User: The target is a BLUF domain-containing protein from Gammaproteobacteria.

Target sequence: MKLTERFEAGTWVRAAFCSEANFSHWADPRGTELEVSRILYPAPRSRHFEMIGGIFHSGDHFYLQVIEGPVESVEWYLERAEDDVRHAKFRLITADAAETRRFEPGTLRYVGGYAQLHALQVAHGLDSFNPYRYTAEMIEDFVALADEQDSARASR

Starting antibody Fv, numbered sequentially along each chain: VH: QVQLVESGGGVVQPGRSLRLSCAASGFTLSNDRMHWVRQAPGKGLEWVAIIYGVLDRKYYADSVKGRFTISRDNSKNTLHLQMNSLRAEDTAIYYCARAIPGPVKSVHDYYMDVWGQGTTVTVSS VL: QSVLTQPPSVSEAPRQRVTISCSGSSSNIGAGTVNWYQQFPGKAPKLLIYYNNKRHSGVSDRFSGSKSGTSASLAISGLQSEDEAYYYCAAYDYSRKVNVFGGGTKLTVL

The predicted pose of the binder on its target:
Amino acid sequence: MKLTERFEAGTWVRAAFCSEANFSHWADPRGTELEVSRILYPAPRSRHFEMIGGIFHSGDHFYLQVIEGPVESVEWYLERAEDDVRHAKFRLITADAAETRRFEPGTLRYVGGYAQLHALQVAHGLDSFNPYRYTAEMIEDFVALADEQDSARASR
Amino acid sequence: QVQLVESGGGVVQPGRSLRLSCAASGFTLSNDRMHWVRQAPGKGLEWVAIIYGVLDRKYYADSVKGRFTISRDNSKNTLHLQMNSLRAEDTAIYYCARAIPGPVKSVHDYYMDVWGQGTTVTVSS
Amino acid sequence: QSVLTQPPSVSEAPRQRVTISCSGSSSNIGAGTVNWYQQFPGKAPKLLIYYNNKRHSGVSDRFSGSKSGTSASLAISGLQSEDEAYYYCAAYDYSRKVNVFGGGTKLTVL
Repeated sequence: MKLTERFEAGTWVRAAFCSEANFSHWADPRGTELEVSRILYPAPRSRHFEMIGGIFHSGDHFYLQVIEGPVESVEWYLERAEDDVRHAKFRLITADAAETRRFEPGTLRYVGGYAQLHALQVAHGLDSFNPYRYTAEMIEDFVALADEQDSARASR
Repeated sequence: QVQLVESGGGVVQPGRSLRLSCAASGFTLSNDRMHWVRQAPGKGLEWVAIIYGVLDRKYYADSVKGRFTISRDNSKNTLHLQMNSLRAEDTAIYYCARAIPGPVKSVHDYYMDVWGQGTTVTVSS
Repeated sequence: QSVLTQPPSVSEAPRQRVTISCSGSSSNIGAGTVNWYQQFPGKAPKLLIYYNNKRHSGVSDRFSGSKSGTSASLAISGLQSEDEAYYYCAAYDYSRKVNVFGGGTKLTVL
């Protein structure tokens, strides 16, 4: 179902999705985070892009992203992400209305060192990073981890 | 087969405490979202509290924040509501309810599909 | 006051159709989904409609739900005396970060 069919026009939404890396000619495991960042900036003149902010994590050839903005802009972004050949098996995990912006627009910020995210996954019964096993509750906890990291930076 | 049974209600004076319990059978309580909902005499339903997730996320209605604590004992498959500093306006039938996810991908799209029969709390001097 | 507004009562003759309205805001009904609960006097509530218009298991197809904008509606066709009950709409409110109920509507079958 399209998000613009679920939510009234202009509704601020936050959506989480996952995918697998798909580098059709070669892959550099050390460059995975760089390739994810390149997915984000294909169209510098789109007003939808300026309204989008988010967080991400990558590992074991999996990507997890959480993005937010007006529903029209979020849907625009998800459609572009789904069609990008640099990854495959796109899956929406959650989409919800949200009251306020949490993430800086126009950027994806990396979330979680290995130990922090690993501990969270163990708490949810997972032994490795696999966002295809993530529940709505796990997404909520992933977003909270981003807030925790922001607080730690601010209190240095 | 799926059932919720509340207990622990009674008559107490203002300022006192009560602890409500809700026994679940036919499902594992920790796998689902659990709510307390109350209904004052002659009035409508009022949501009170929720607990869910492996980290025991808890949220409360403003009317009970700081006074009520929701918790669960997964080894006994029971839900609890600790009610402190009780007031006359807390007089109600208290229901526990299970909520399951709806058909869309969402953190909040959940529906209370199983309810207990309730336990009555009366706060009077 | 209830965050979601419902008429306190509605009444209609047997075999007729009645609608029960539920009015909310952009932070609840407008941003999410609506469920409906039925409660007979002296009994616990039970789920009737979820996700705006989906009937819970065992619910008669005489019951239907709809949502438009910030409002929702429950319709009951072919009214029967056993439909006399209280009906509550419910939603999550994203700005309050809590679940909310309507004030309830008493249905009387004349």

Expert: All structures and binding outcomes here are computed predictions, with no experiment behind them.

User: Is it favourable to change heavy glycine 53 to aspartate, heavy lysine 105 to serine and light lysine 97 to tyrosine?

Expert: It is predicted to be strongly unfavourable, with no reliable binding pose. In the starting baseline, heavy Lys105 lies along the target's Leu92 to Ala95, and light Lys97 pairs with its Glu99. Both lysines go, while Asp53 brings an acid near the target's Glu137. Any of these could be responsible.

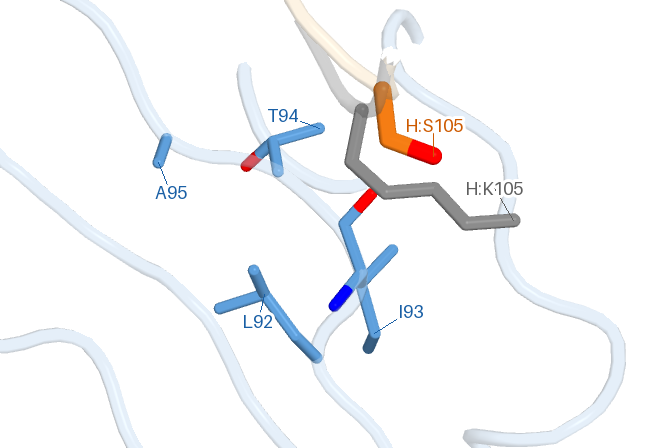
Heavy lysine 105 to serine, overlaid on the baseline pose, with the old side chain gray, the new orange and target Leu92 to Ala95 blue. Each close-up shows one of several predicted models, with close polar atoms joined by dashes; the discussion ignores those that don't recur across predictions.

User: Is heavy histidine 108 to tyrosine likely to harm binding?

Expert: No, the prediction improves, and this variant becomes the baseline. Tyr108 rests against the target's Asp96 as histidine does, but lacks the backbone hydrogen bond to it, and heavy Val107 loses touch with the target's Thr94. These contacts do not explain the gain.

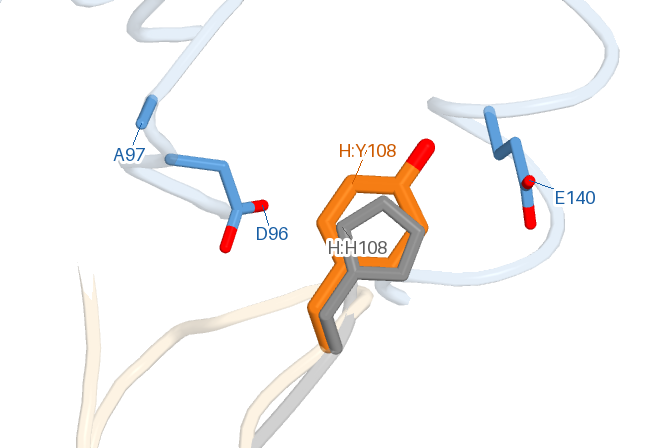
Heavy histidine 108 to tyrosine, near target Asp96, Ala97 and Glu140.

User: How is affinity affected by heavy arginine 57 to histidine, heavy serine 106 to tyrosine and light tyrosine 94 to leucine?

Expert: Predicted affinity falls sharply, and the placement becomes uncertain. Histidine is shorter and mostly uncharged, a poor substitute for Arg57's salt bridges to the target's Glu140 and Asp141. The other edits replace partners of the target's Asp96 and Ala97, so the cause is unresolved.

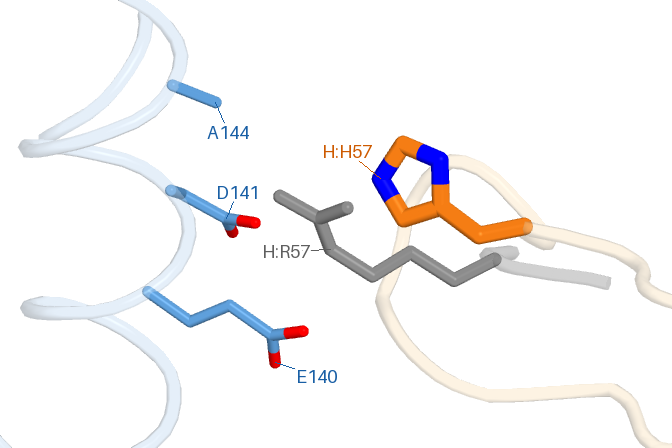
Heavy arginine 57 to histidine, overlaid on the baseline pose near target Glu140 and Asp141.

User: What is the net effect of heavy valine 54 to isoleucine, heavy tyrosine 59 to phenylalanine and heavy tyrosine 108 to serine?

Expert: A large predicted loss, without a dependable pose. Val54 nestles against the target's Ala123 and His124, where isoleucine might crowd, and Ser108 gives up the ring beside its Asp96. Tyr59 has no steady target contact.

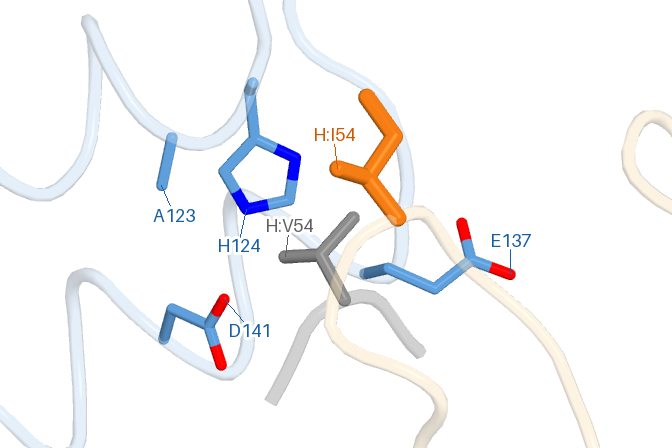
Heavy valine 54 to isoleucine, near target Ala123 and His124.

User: Is it favourable to change heavy glycine 53 to glutamine, heavy valine 107 to alanine and light lysine 97 to phenylalanine?

Expert: Highly unfavourable in the model, which cannot place the antibody securely. Alanine offers less surface than Val107 to the target's Ala136 and Glu140, and glutamine adds bulk near its Glu137. Light Lys97 has no lasting contact in this baseline.

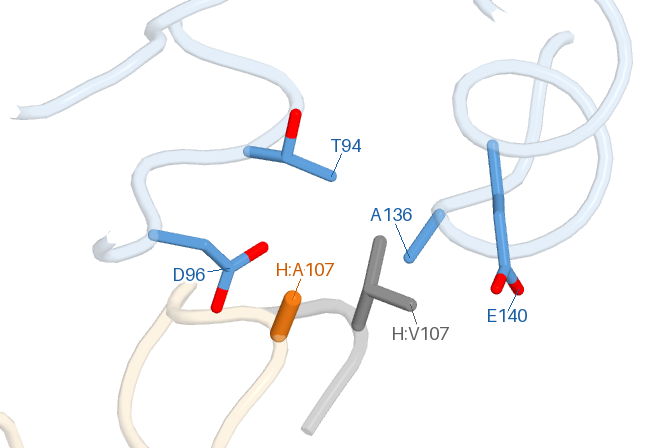
Heavy valine 107 to alanine, overlaid on the baseline pose near target Ala136 and Glu140.

User: Is heavy tyrosine 52 to arginine likely to be harmful?

Expert: Yes, predicted binding is worse. Arg52 replaces tyrosine's hydrogen bond to the target's Glu140 with salt bridges to Glu137 and Glu140, but heavy Arg57 loses its own bridge to Glu140. The arginines may compete in this setting.

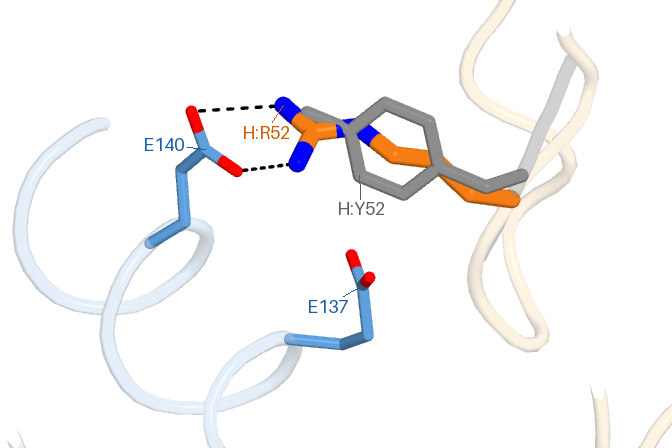
Heavy tyrosine 52 to arginine, near target Glu137 and Glu140.

User: Is the effect of heavy serine 106 to phenylalanine positive, negative or null?

Expert: Strongly negative for predicted affinity, with no settled pose. Serine hydrogen-bonds to the target's Asp96. Phenylalanine lacks that hydroxyl and may be too large for the space.

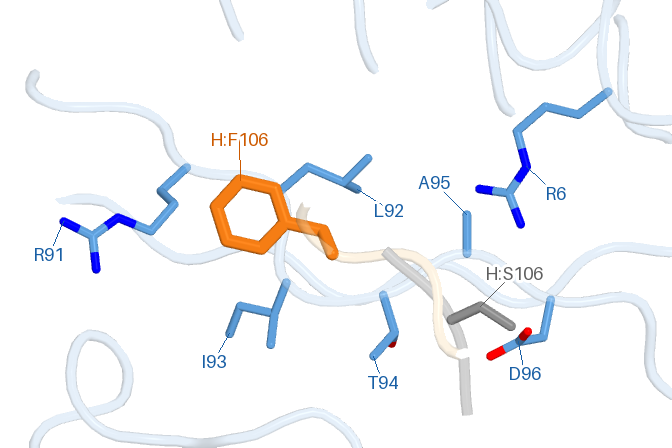
Heavy serine 106 to phenylalanine, overlaid on the baseline pose beside target Arg91 to Asp96.

User: What is the net result of heavy tyrosine 52 to histidine, heavy leucine 55 to asparagine and heavy valine 107 to asparagine?

Expert: A steep computed loss, leaving the pose in doubt. Tyr52's hydroxyl goes, and polar amides replace Leu55, against the target's Leu120 and Asp141, and Val107, against its Ala136 and Glu140. Lost hydrophobic packing may contribute.

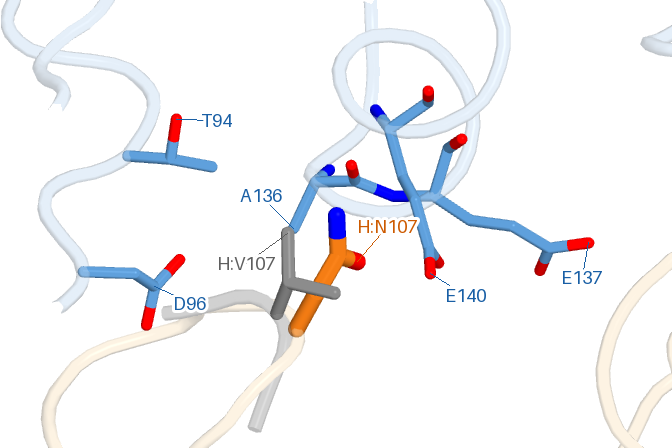
Heavy valine 107 to asparagine, overlaid on the baseline pose near target Ala136 and Glu140.

User: Is heavy glycine 53 to tyrosine favourable or unfavourable?

Expert: Very unfavourable, by prediction. Glycine only grazes the target's Glu137, whereas tyrosine presses against it. However, heavy Tyr52 shifts its contact from the target's Glu140 to Glu137, and heavy Arg57 loses its Glu140 bridge. The new ring seems to unsettle its neighbours.

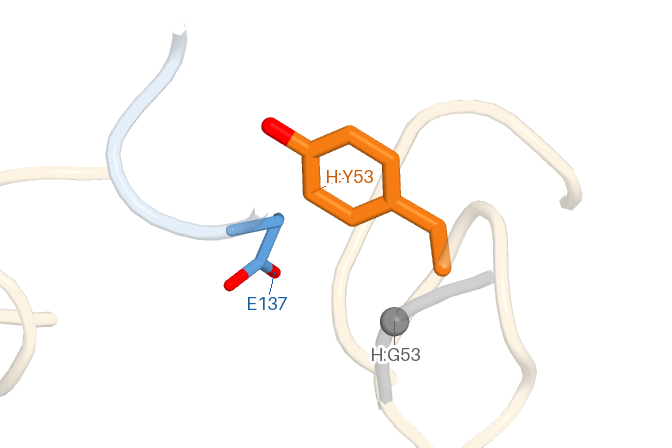
Heavy glycine 53 to tyrosine, beside target Glu137.

User: Is light tyrosine 94 to glycine likely to hurt?

Expert: Yes, severely in the model, which finds no trustworthy pose. Tyr94 covers the target's Ala97. Glycine removes that surface and may also loosen the CDR-L3 loop.

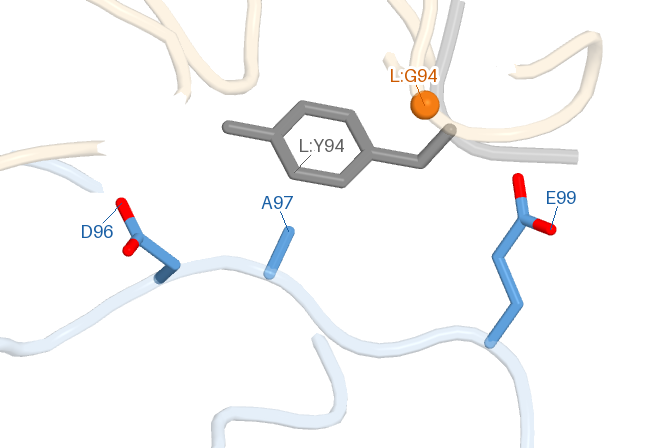
Light tyrosine 94 to glycine, near target Asp96, Ala97 and Glu99.

User: What happens to affinity with heavy glycine 53 to histidine, heavy tyrosine 108 to lysine and light tyrosine 51 to phenylalanine?

Expert: It is expected to drop greatly, and no clear pose emerges. Lysine might seem suited to the target's Asp96, but it removes the ring resting there. Position 53 also gains bulk, and light Tyr51, against the target's Met1, loses its hydroxyl. The effects cannot be separated.

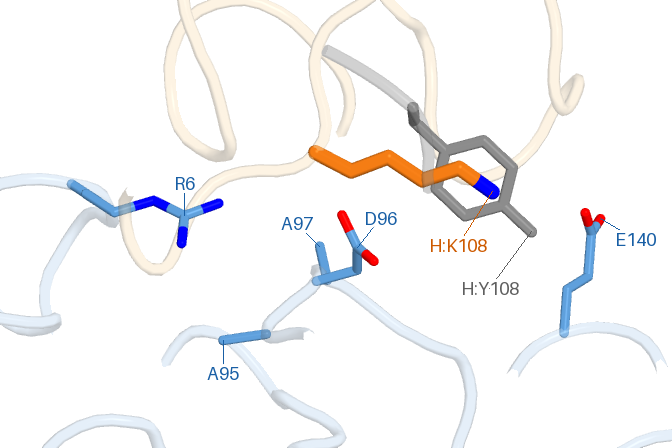
Heavy tyrosine 108 to lysine, overlaid on the baseline pose near target Asp96.

User: What is the net effect of heavy tyrosine 52 to arginine, light alanine 31 to glycine and light tyrosine 94 to phenylalanine?

Expert: A large predicted loss, with uncertain docking. Arg52 alone costs less, so the light edits probably add to the damage. They trim Ala31, which brushes the target's Phe7 and Ala97, and remove the hydroxyl from Tyr94, also beside Ala97.

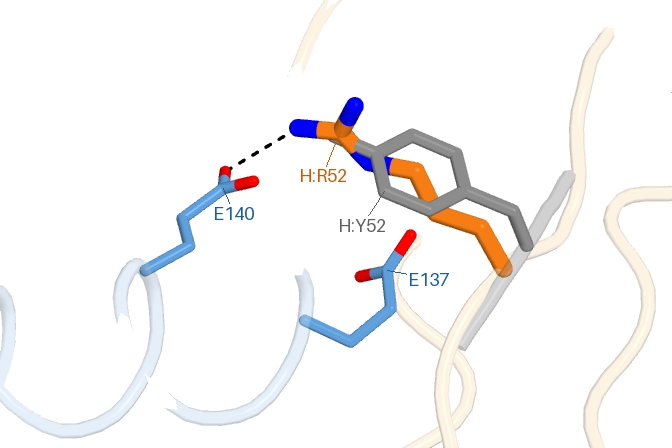
Heavy tyrosine 52 to arginine, with target Glu137 and Glu140.

User: Is heavy glycine 53 to tryptophan favourable?

Expert: No, predicted binding is far worse, with no credible placement. As with tyrosine, a large ring near the target's Glu137 probably disturbs a CDR-H2 shape that glycine permits.

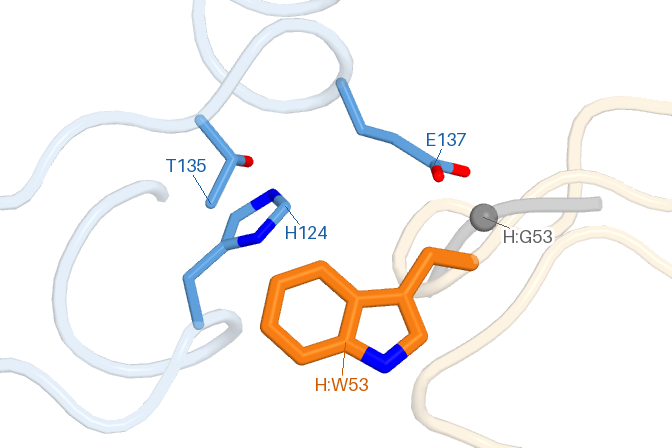
Heavy glycine 53 to tryptophan, near target His124, Thr135 and Glu137.

User: Is heavy valine 54 to glycine likely to be harmful?

Expert: Yes, very harmful in the prediction, and the pose is unreliable. Glycine could still make valine's backbone hydrogen bond to the target's Glu137, so lost packing against its Ala123 and His124, or extra flexibility, is the likelier cause.

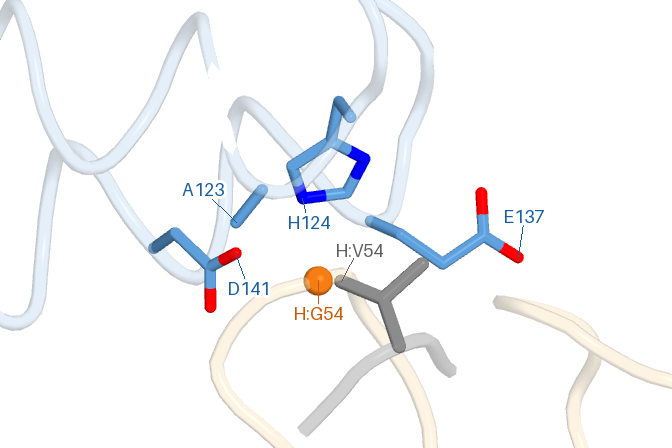
Heavy valine 54 to glycine, near target Ala123, His124 and Glu137.

User: How does affinity respond to heavy tyrosine 52 to arginine, heavy serine 106 to tyrosine and heavy valine 107 to lysine?

Expert: Very negatively in the model, with no firm pose. Tyr106 puts a ring where serine bonds to the target's Asp96, echoing the phenylalanine variant, and Lys107 brings charge against its Ala136. Either could deepen the loss seen with Arg52 alone.

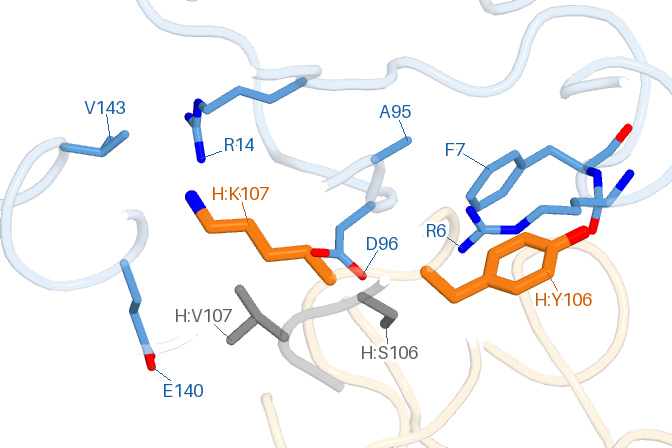
Heavy valine 107 to lysine and serine 106 to tyrosine, overlaid on the baseline pose near target Asp96 and Glu140.

User: What is the net effect of heavy glycine 53 to arginine?

Expert: A predicted loss, though smaller than with tyrosine or tryptophan. Arg53 makes a backbone hydrogen bond to the target's Glu137, but no salt bridge. Heavy Tyr52 leaves the target's Glu140 and heavy Leu55 leaves its Asp141, again suggesting a disturbed loop.

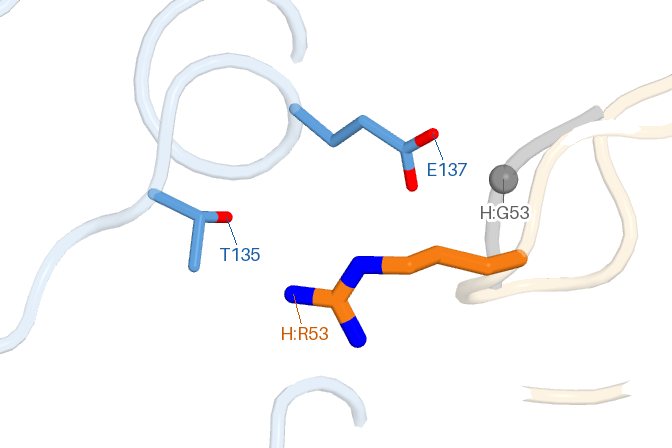
Heavy glycine 53 to arginine, near target Thr135 and Glu137.

User: Is it favourable to change heavy tyrosine 52 to arginine, heavy lysine 105 to glutamine and heavy valine 107 to leucine?

Expert: Favourable by prediction, and this variant becomes the baseline. Arg52 bridges to the target's Glu140, and this time heavy Arg57 keeps its bridge too. Gln105 retains the target's Ile93 and the backbone bond to Ala95, but drops Arg6 and Thr94. Leu107 keeps valine's contacts and also reaches the target's Glu137. Since Arg52 alone scores worse, the gain presumably needs one or both CDR-H3 edits.

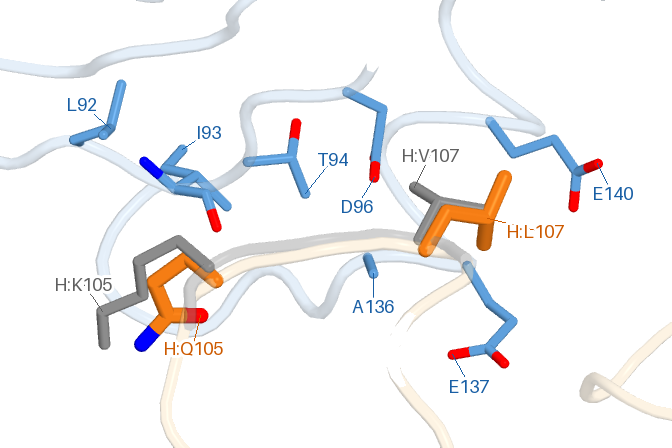
Heavy lysine 105 to glutamine and valine 107 to leucine, near target Ile93, Asp96, Ala136 and Glu137.

User: Which design is best overall?

Expert: That variant, carrying heavy Arg52, Gln105, Leu107 and Tyr108. Its predicted binding is far better than the start's, with moderate confidence in the interface.

Final sequences: VH: QVQLVESGGGVVQPGRSLRLSCAASGFTLSNDRMHWVRQAPGKGLEWVAIIRGVLDRKYYADSVKGRFTISRDNSKNTLHLQMNSLRAEDTAIYYCARAIPGPVQSLYDYYMDVWGQGTTVTVSS VL: QSVLTQPPSVSEAPRQRVTISCSGSSSNIGAGTVNWYQQFPGKAPKLLIYYNNKRHSGVSDRFSGSKSGTSASLAISGLQSEDEAYYYCAAYDYSRKVNVFGGGTKLTVL

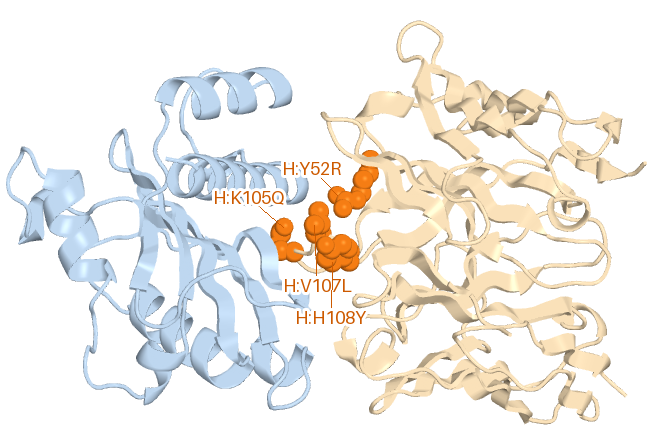
The final complex, with the target pale blue, the antibody pale orange and changed side chains as orange spheres.

User: What does this target want from a binder?

Expert: The predictions favour positive charge facing the target's acidic helix, with heavy Arg33 at Glu137, Arg52 at Glu140, and Arg57 at Glu140 and Asp141, though Arg52 is favoured only alongside the CDR-H3 edits. Nearby, they favour hydrophobic heavy Val54 against the target's Ala123 and His124, and heavy Leu107 against its Ala136, Glu137 and Glu140.

Along the target's strand, the favoured design makes backbone bonds from heavy 105 to Ala95 and heavy 107 to Asp96. It also has small, polar heavy Ser106 and aromatic heavy Tyr108 at Asp96, with light Tyr94 over Ala97.

The predictions argue against replacing heavy Gly53, putting a ring at heavy 106, or stripping the side chain from heavy 54 or light 94. An added contact appears to help little if it costs the existing hold on the target's Glu140.